Target, a DUF488 domain-containing protein from Corynebacterium: MSDMKLFTVGYSKKSAEEFFDLLRDNGVKRVVDIRRHNTNQLAGFTKQDDLAWFLDVIVGIDYEHVLELAPSEELMHAYRKEGLPFDEFAEKLRKQFDDRKMPTKATFDCAALLCSEADPSTCHRLVAAEYLAEKWSGVEVIHL

Starting design, a 64-residue minibinder: STRETIRKIFALIDALNGEILHKYMAQLRARLARQGGLSRAQILEERLESLQAARAEQEAEEAQ

The site on the target combined a hydrophobic surface (A16, F20, F45, W53, F54, V57 and I58) with polar residues such as S15, E17, Q41, K47, D49 and D50. Much of it was helical, with loops supplying S15 and the stretch from Q41 to K47. Binder helix 1 lay over the region around target A16, helix 2 ran from the Q41 loop to W53, and helix 3 met W53, F54, V57 and I58. All structures and effects on binding were computed rather than measured.

Each step applied an edit to the parent sequence, meaning the best design up to that point.

## Step 1: L21V

Binder L21, in helix 2, rested against target loop residue G44 and was shortened to valine. Modelled with the target, the variant seemed no different as a binder, and the edit was not kept. V21 still touched G44, and a backbone hydrogen bond appeared between binder G18 and target L42. The extra length of leucine apparently contributed little.

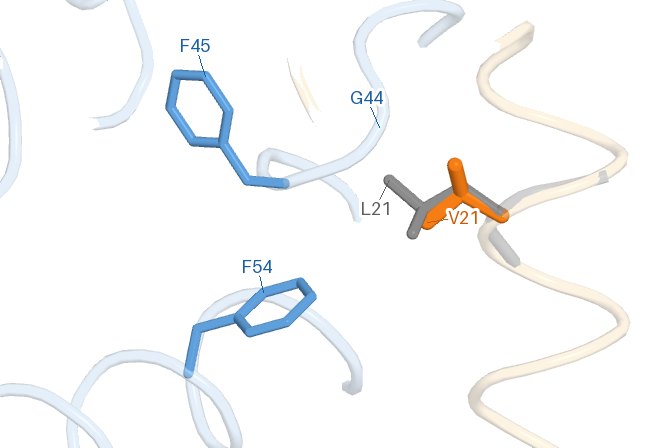
L21V beside target G44, F45 and F54, with the old side chain in gray, the new one in orange and target residues in blue. The close-ups each come from a single predicted structure, whose polar contacts are dashed; some don't hold up in repeat predictions, and the text doesn't count them.

## Step 2: I13H

Histidine replaced binder I13, a helix 1 residue in contact with target A16, F45 and F54. In silico, affinity declined relative to the parent sequence, and isoleucine stayed. The variant could not be placed reliably on the target. A broad, polar ring plausibly fitted poorly into this nonpolar spot.

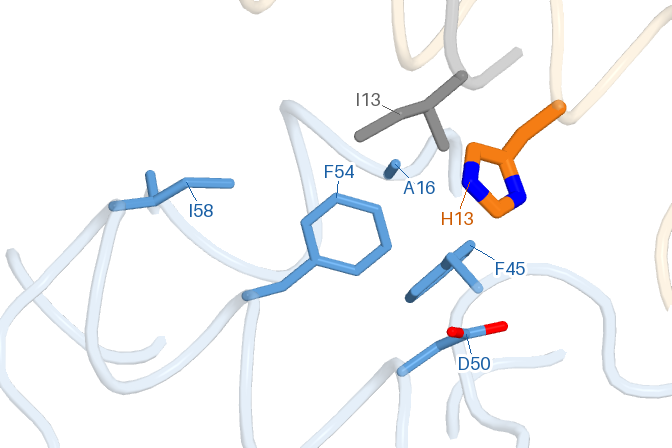
I13H among target A16, F45, D50, F54 and I58.

## Step 3: I9F

Binder I9, in helix 1, only grazed target I58 and was exchanged for phenylalanine. The edit was predicted to make the binder inferior to the parent sequence and was discarded. No dependable binding arrangement emerged. The position may have lacked room for a ring, or isoleucine may have supported the binder's own fold.

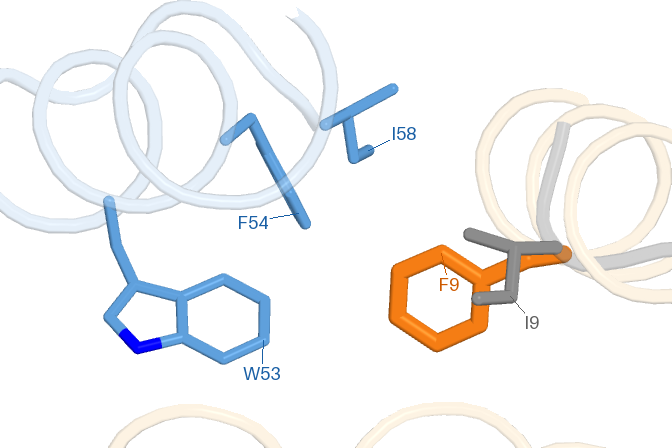
I9F near target W53, F54 and I58.

## Step 4: E46R

This step reversed the charge of binder E46, a helix 3 residue without a lasting target contact. Modelled binding held steady, and the parent sequence was retained. R46 also stayed clear of the target, which probably explained why its charge mattered little.

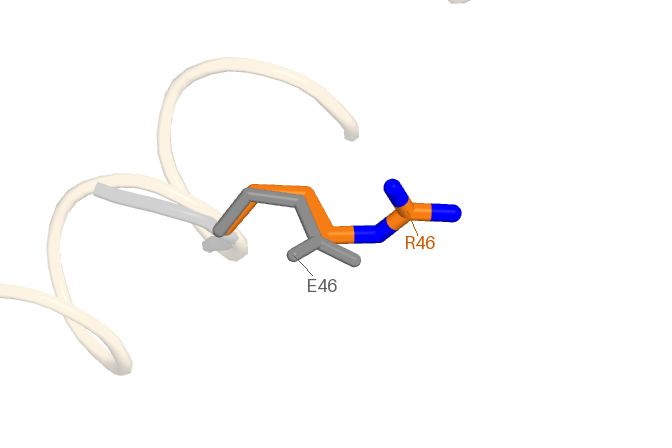
E46R, with no target residue close enough to be drawn.

## Step 5: F10Y

Binder F10, in helix 1, sat against target A16, E17, F20 and I58, and the edit added a hydroxyl to its ring. In the modelled complex, the variant appeared to be a stronger binder, and it became the parent sequence. Y10 touched the same residues, so the contacts alone did not explain the gain. Tyrosine may have preserved the aromatic fit while offering a polar tip to the acidic surroundings of target E17 and D21, although no new hydrogen bond was identified.

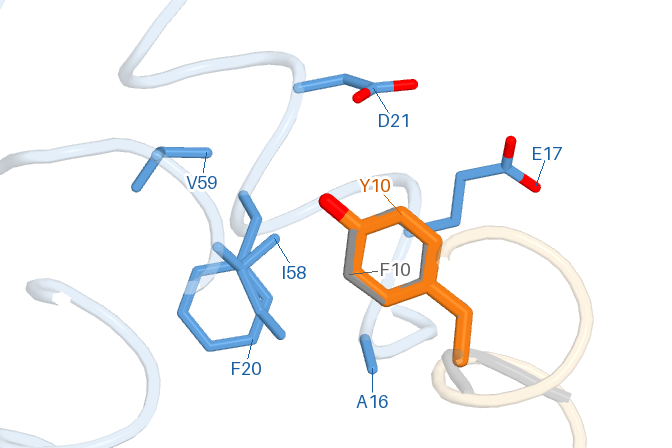
F10Y with target A16, E17, F20, D21, I58 and V59.

## Step 6: K8R

Binder K8, in helix 1, had no consistent partner on the target and was changed to arginine. Computed affinity was on par with that of the parent sequence, so lysine remained. R8 found no partner either, and an exchange of positive side chains away from the interface presumably altered little.

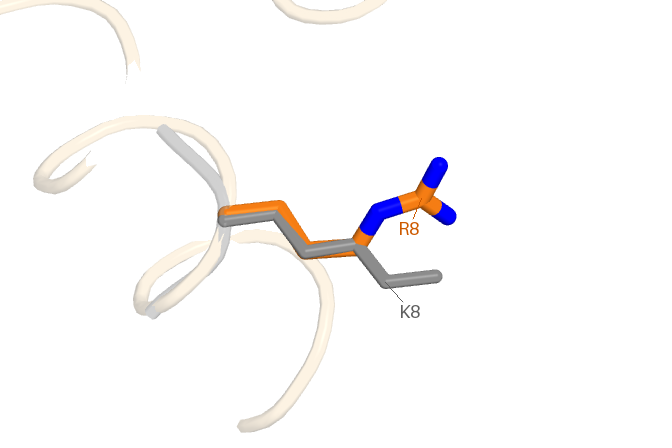
K8R, with no target residue within drawing range.

## Step 7: Y10R

Arginine took the place of binder Y10, whose ring lay against target A16, E17, F20 and I58. By prediction, this left the binder far inferior to the parent sequence, and tyrosine was kept. The variant had no well-defined bound position. Although arginine could in principle pair with target E17, the aromatic ring shared by phenylalanine and tyrosine seemed much better suited to F20 and I58.

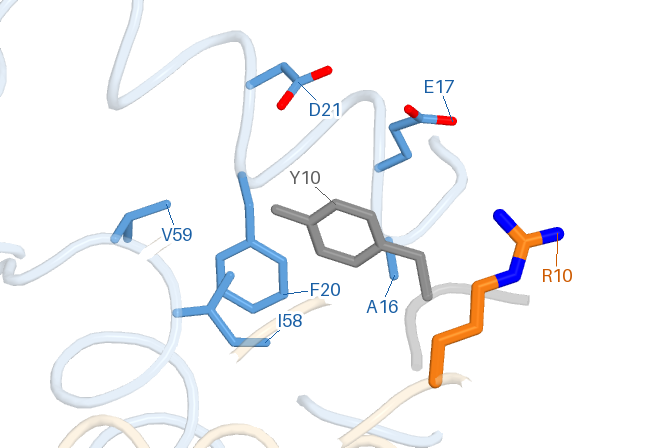
Y10R laid onto the earlier design's pose, near target A16, E17, F20 and I58.

## Step 8: R40M

Binder R40, in helix 3, formed hydrogen bonds to the backbone of target V57 and I58. When methionine was tried there, modelled binding dropped, and the edit was set aside. M40 merely brushed V57, while a salt bridge appeared between binder R7 and target E17. Methionine's side chain cannot donate hydrogen bonds to backbone carbonyls, and the new salt bridge apparently did not make up for that loss.

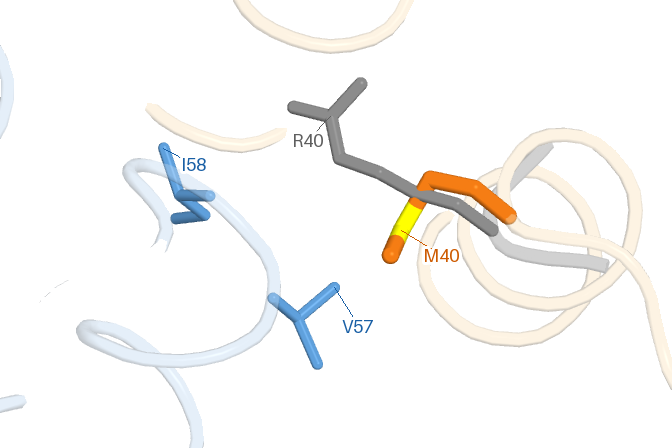
R40M next to target V57 and I58.

## Step 9: L21M

Binder L21, which lay against target G44, was replaced by methionine. The variant was modelled as a stronger binder, and F10Y/L21M became the parent sequence. M21 reached target F45 and F54, although binder D14 lost its packing against target A16. A longer, flexible, unbranched side chain probably gained access to aromatic rings that neither leucine nor valine had engaged.

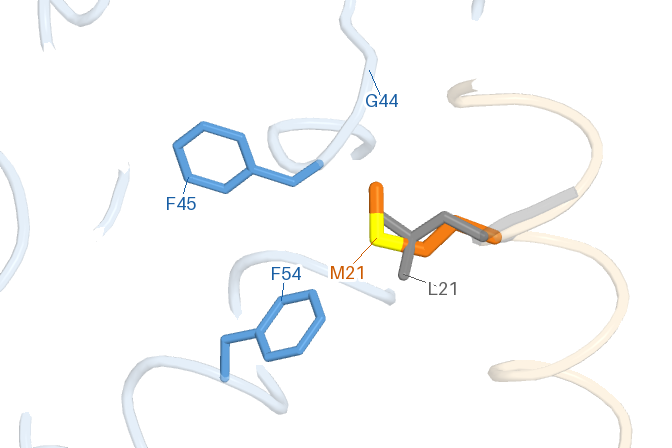
L21M alongside target G44, F45 and F54.

## Step 10: L44F

Binder L44, in helix 3, leaned on target V57 and was enlarged to phenylalanine. In silico, affinity fell sharply relative to the parent sequence, and leucine stayed. F44 still touched V57, but binder I43 lost its contact with that residue and binder R40 lost its hydrogen bond to the target I58 backbone. Binder D14 regained its packing against target A16. The bulky ring likely pushed the neighbouring part of helix 3 away from the target.

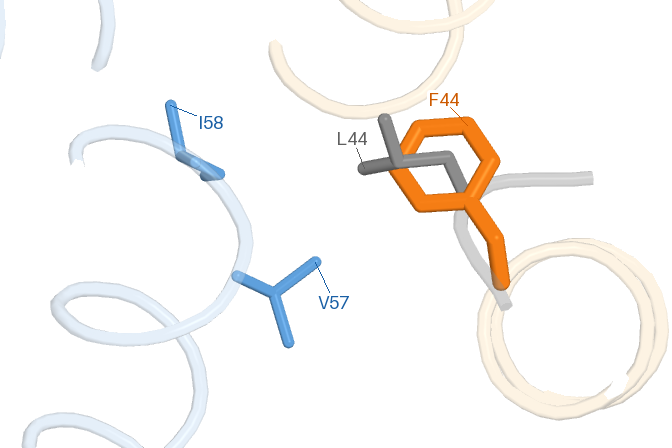
L44F beside target V57 and I58.

## Step 11: I13T

Binder I13, seated among target A16, F45 and F54, was changed to the smaller, more polar threonine. Predictions put the variant on par with the parent sequence, and it was not carried forward. T13 kept F45 and F54 but no longer reached A16. Binder I6, I9 and M25 gained contacts with target I58, F54 and D50, respectively. Meanwhile, binder M21 lost target F45, and binder H22 lost both its packing and its hydrogen bond with target D50.

These shifts may have cancelled out. Threonine shares isoleucine's branching near the backbone, so its contrast with histidine suggested that size and shape mattered more here than strict hydrophobicity.

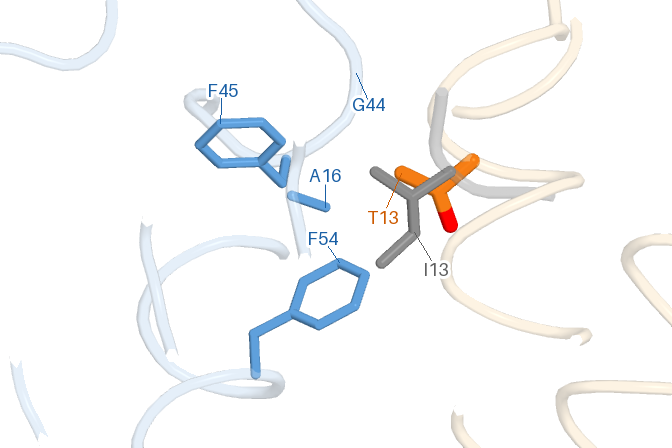
I13T with target A16, G44, F45 and F54.

## Step 12: Y10R

Arginine was tried at binder position 10 with M21 now present, replacing a tyrosine that still touched target A16, E17, F20 and I58. Modelled binding dropped steeply, and the parent sequence stood. As in step 7, no trustworthy complex was obtained. The contacts made by M21 seemingly could not compensate for removing the aromatic ring.

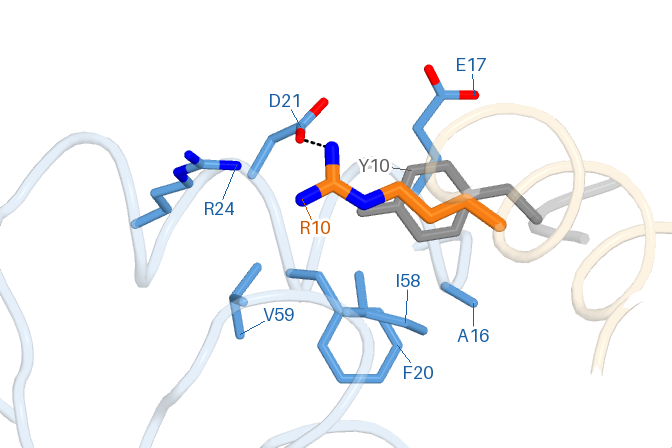
Y10R near target A16, E17, F20, D21, R24 and I58.

## Step 13: I9R

Binder I9, in marginal contact with target I58, was changed to arginine. When modelled with the target, the variant seemed a much weaker binder and was discarded. Its placement was uncertain, leaving no contacts to interpret. Both replacements tried here were larger than isoleucine, which suggested limited space, and arginine may have added the cost of a charge in nonpolar surroundings.

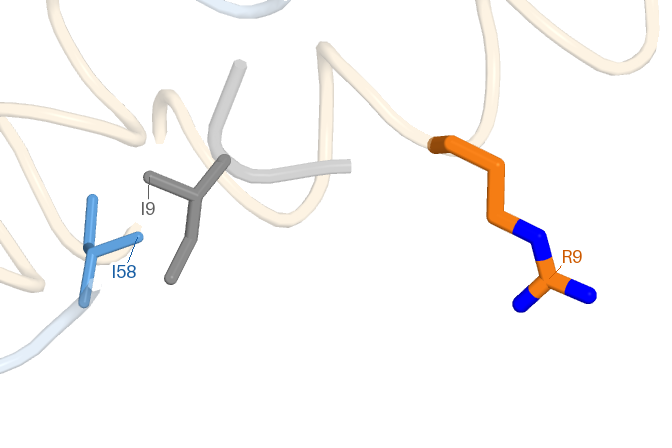
I9R superimposed on the earlier design's pose, beside target I58.

## Step 14: E19Q

This edit removed the charge of binder E19, a helix 2 residue lying against target Q41. Computed affinity roughly matched that of the parent sequence, and glutamate was retained. Q19 made only glancing contact with Q41, while binder H22 and M25 lost their packing against target D50 and W53, respectively. The charge appeared dispensable, though the contacts did not show why those other losses were tolerated.

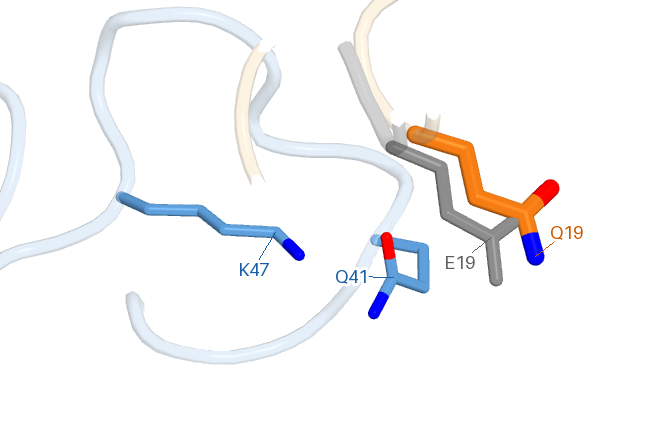
E19Q with target Q41 and K47.

## Step 15: R29K

Lysine replaced binder R29, a helix 2 residue that touched target D49, D50 and W53 and formed a salt bridge with D50. The edit was predicted to leave the binder level with the parent sequence and was not adopted. K29 preserved the salt bridge and the W53 contact, and it made a hydrogen bond to the D49 backbone. Either long, positive side chain seemed able to serve this acidic patch.

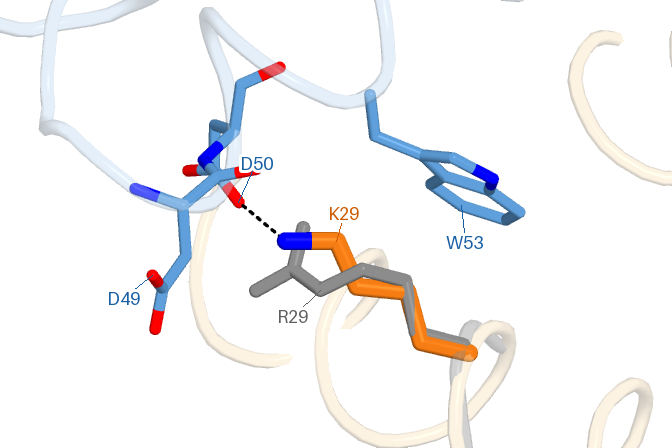
R29K next to target D49, D50 and W53.

## Step 16: R47A

Binder R47, in helix 3, lay against target W53 and F54 in the parent sequence and was cut back to alanine. Modelled binding rose markedly, and F10Y/L21M/R47A became the parent sequence. A47 still touched W53, and new contacts formed between binder I43 and target W53 and between binder M25 and target D50. Arginine can interact well with aromatic rings, but here its bulk, or the cost of burying its charge, probably hindered a close fit around W53.

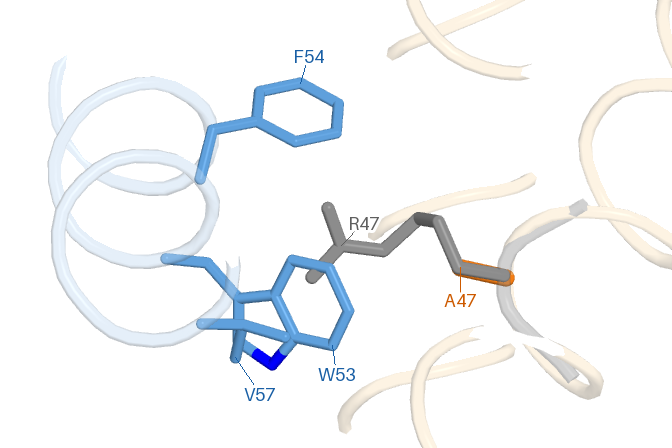
R47A beside target W53, F54 and V57.

## Step 17: R55L

Binder R55, further along helix 3 and without a persistent target contact, was changed to leucine. In the modelled complex, the variant seemed to bind about as well as before, and the edit was not kept. L55 likewise remained outside the interface, so the added hydrophobic surface presumably had nothing on the target to cover.

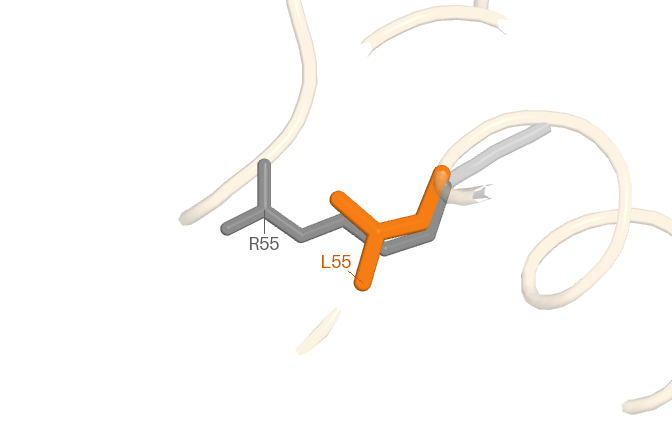
R55L, with no target residue near enough to show.

## Step 18: L32V

Binder L32, in helix 2, only skimmed target W53 in the parent sequence and was shortened to valine. In silico, affinity was about unchanged, and leucine remained. V32 had no regular contact with the target, which suggested that this peripheral touch had contributed little.

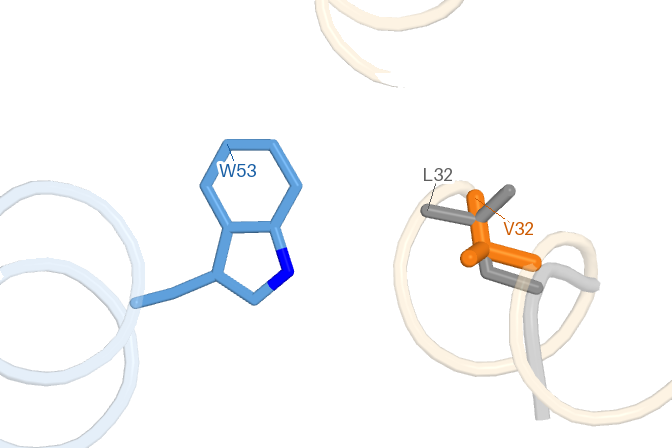
L32V near target W53.

## Final design and target preferences

The best design overall was F10Y/L21M/R47A: STRETIRKIYALIDALNGEIMHKYMAQLRARLARQGGLSRAQILEEALESLQAARAEQEAEEAQ

It was predicted to bind far better than the starting design, and its interface was modelled with confidence.

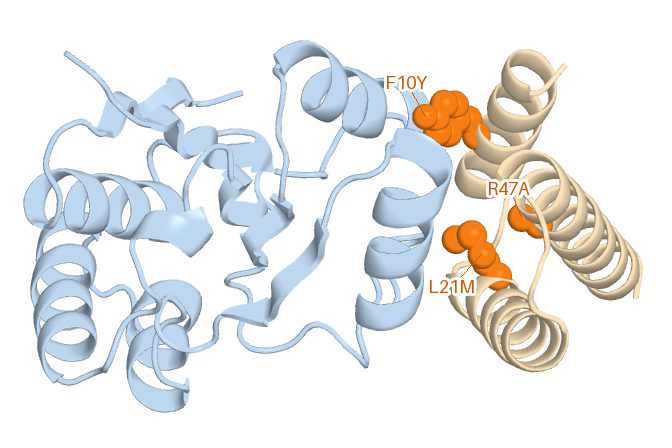
The whole final complex, with the target in pale blue, the binder in pale orange and the side chains that differ from the start as orange spheres.

The predictions favored close coverage of the target's hydrophobic surface. Binder position 10 called for an aromatic ring against target A16, E17, F20 and I58, with tyrosine preferred to phenylalanine. Target F45 and F54 were best served by a compact, branched residue at binder position 13 and a flexible methionine at 21. Around target W53, alanine was much preferred to arginine at binder position 47, with binder M25, L28 and I43 supplying further contacts that were never tested by an edit.

Among the polar contacts, the models favored arginine at binder position 40 for hydrogen bonding to the target V57 and I58 backbone, and accepted arginine or lysine at 29 opposite target D50. Binder D14 and H22, neither of them edited, made hydrogen bonds to the target A16 backbone and to D50, respectively. Binder E19 formed a salt bridge with target K47 in the final complex, although neutralizing it earlier had made little predicted difference, as had the edits at binder positions 8, 32, 46 and 55.

The predictions argued against arginine at binder positions 9, 10 and 47, phenylalanine at 9 and 44, histidine at 13, and loss of the hydrogen-bond donor at 40.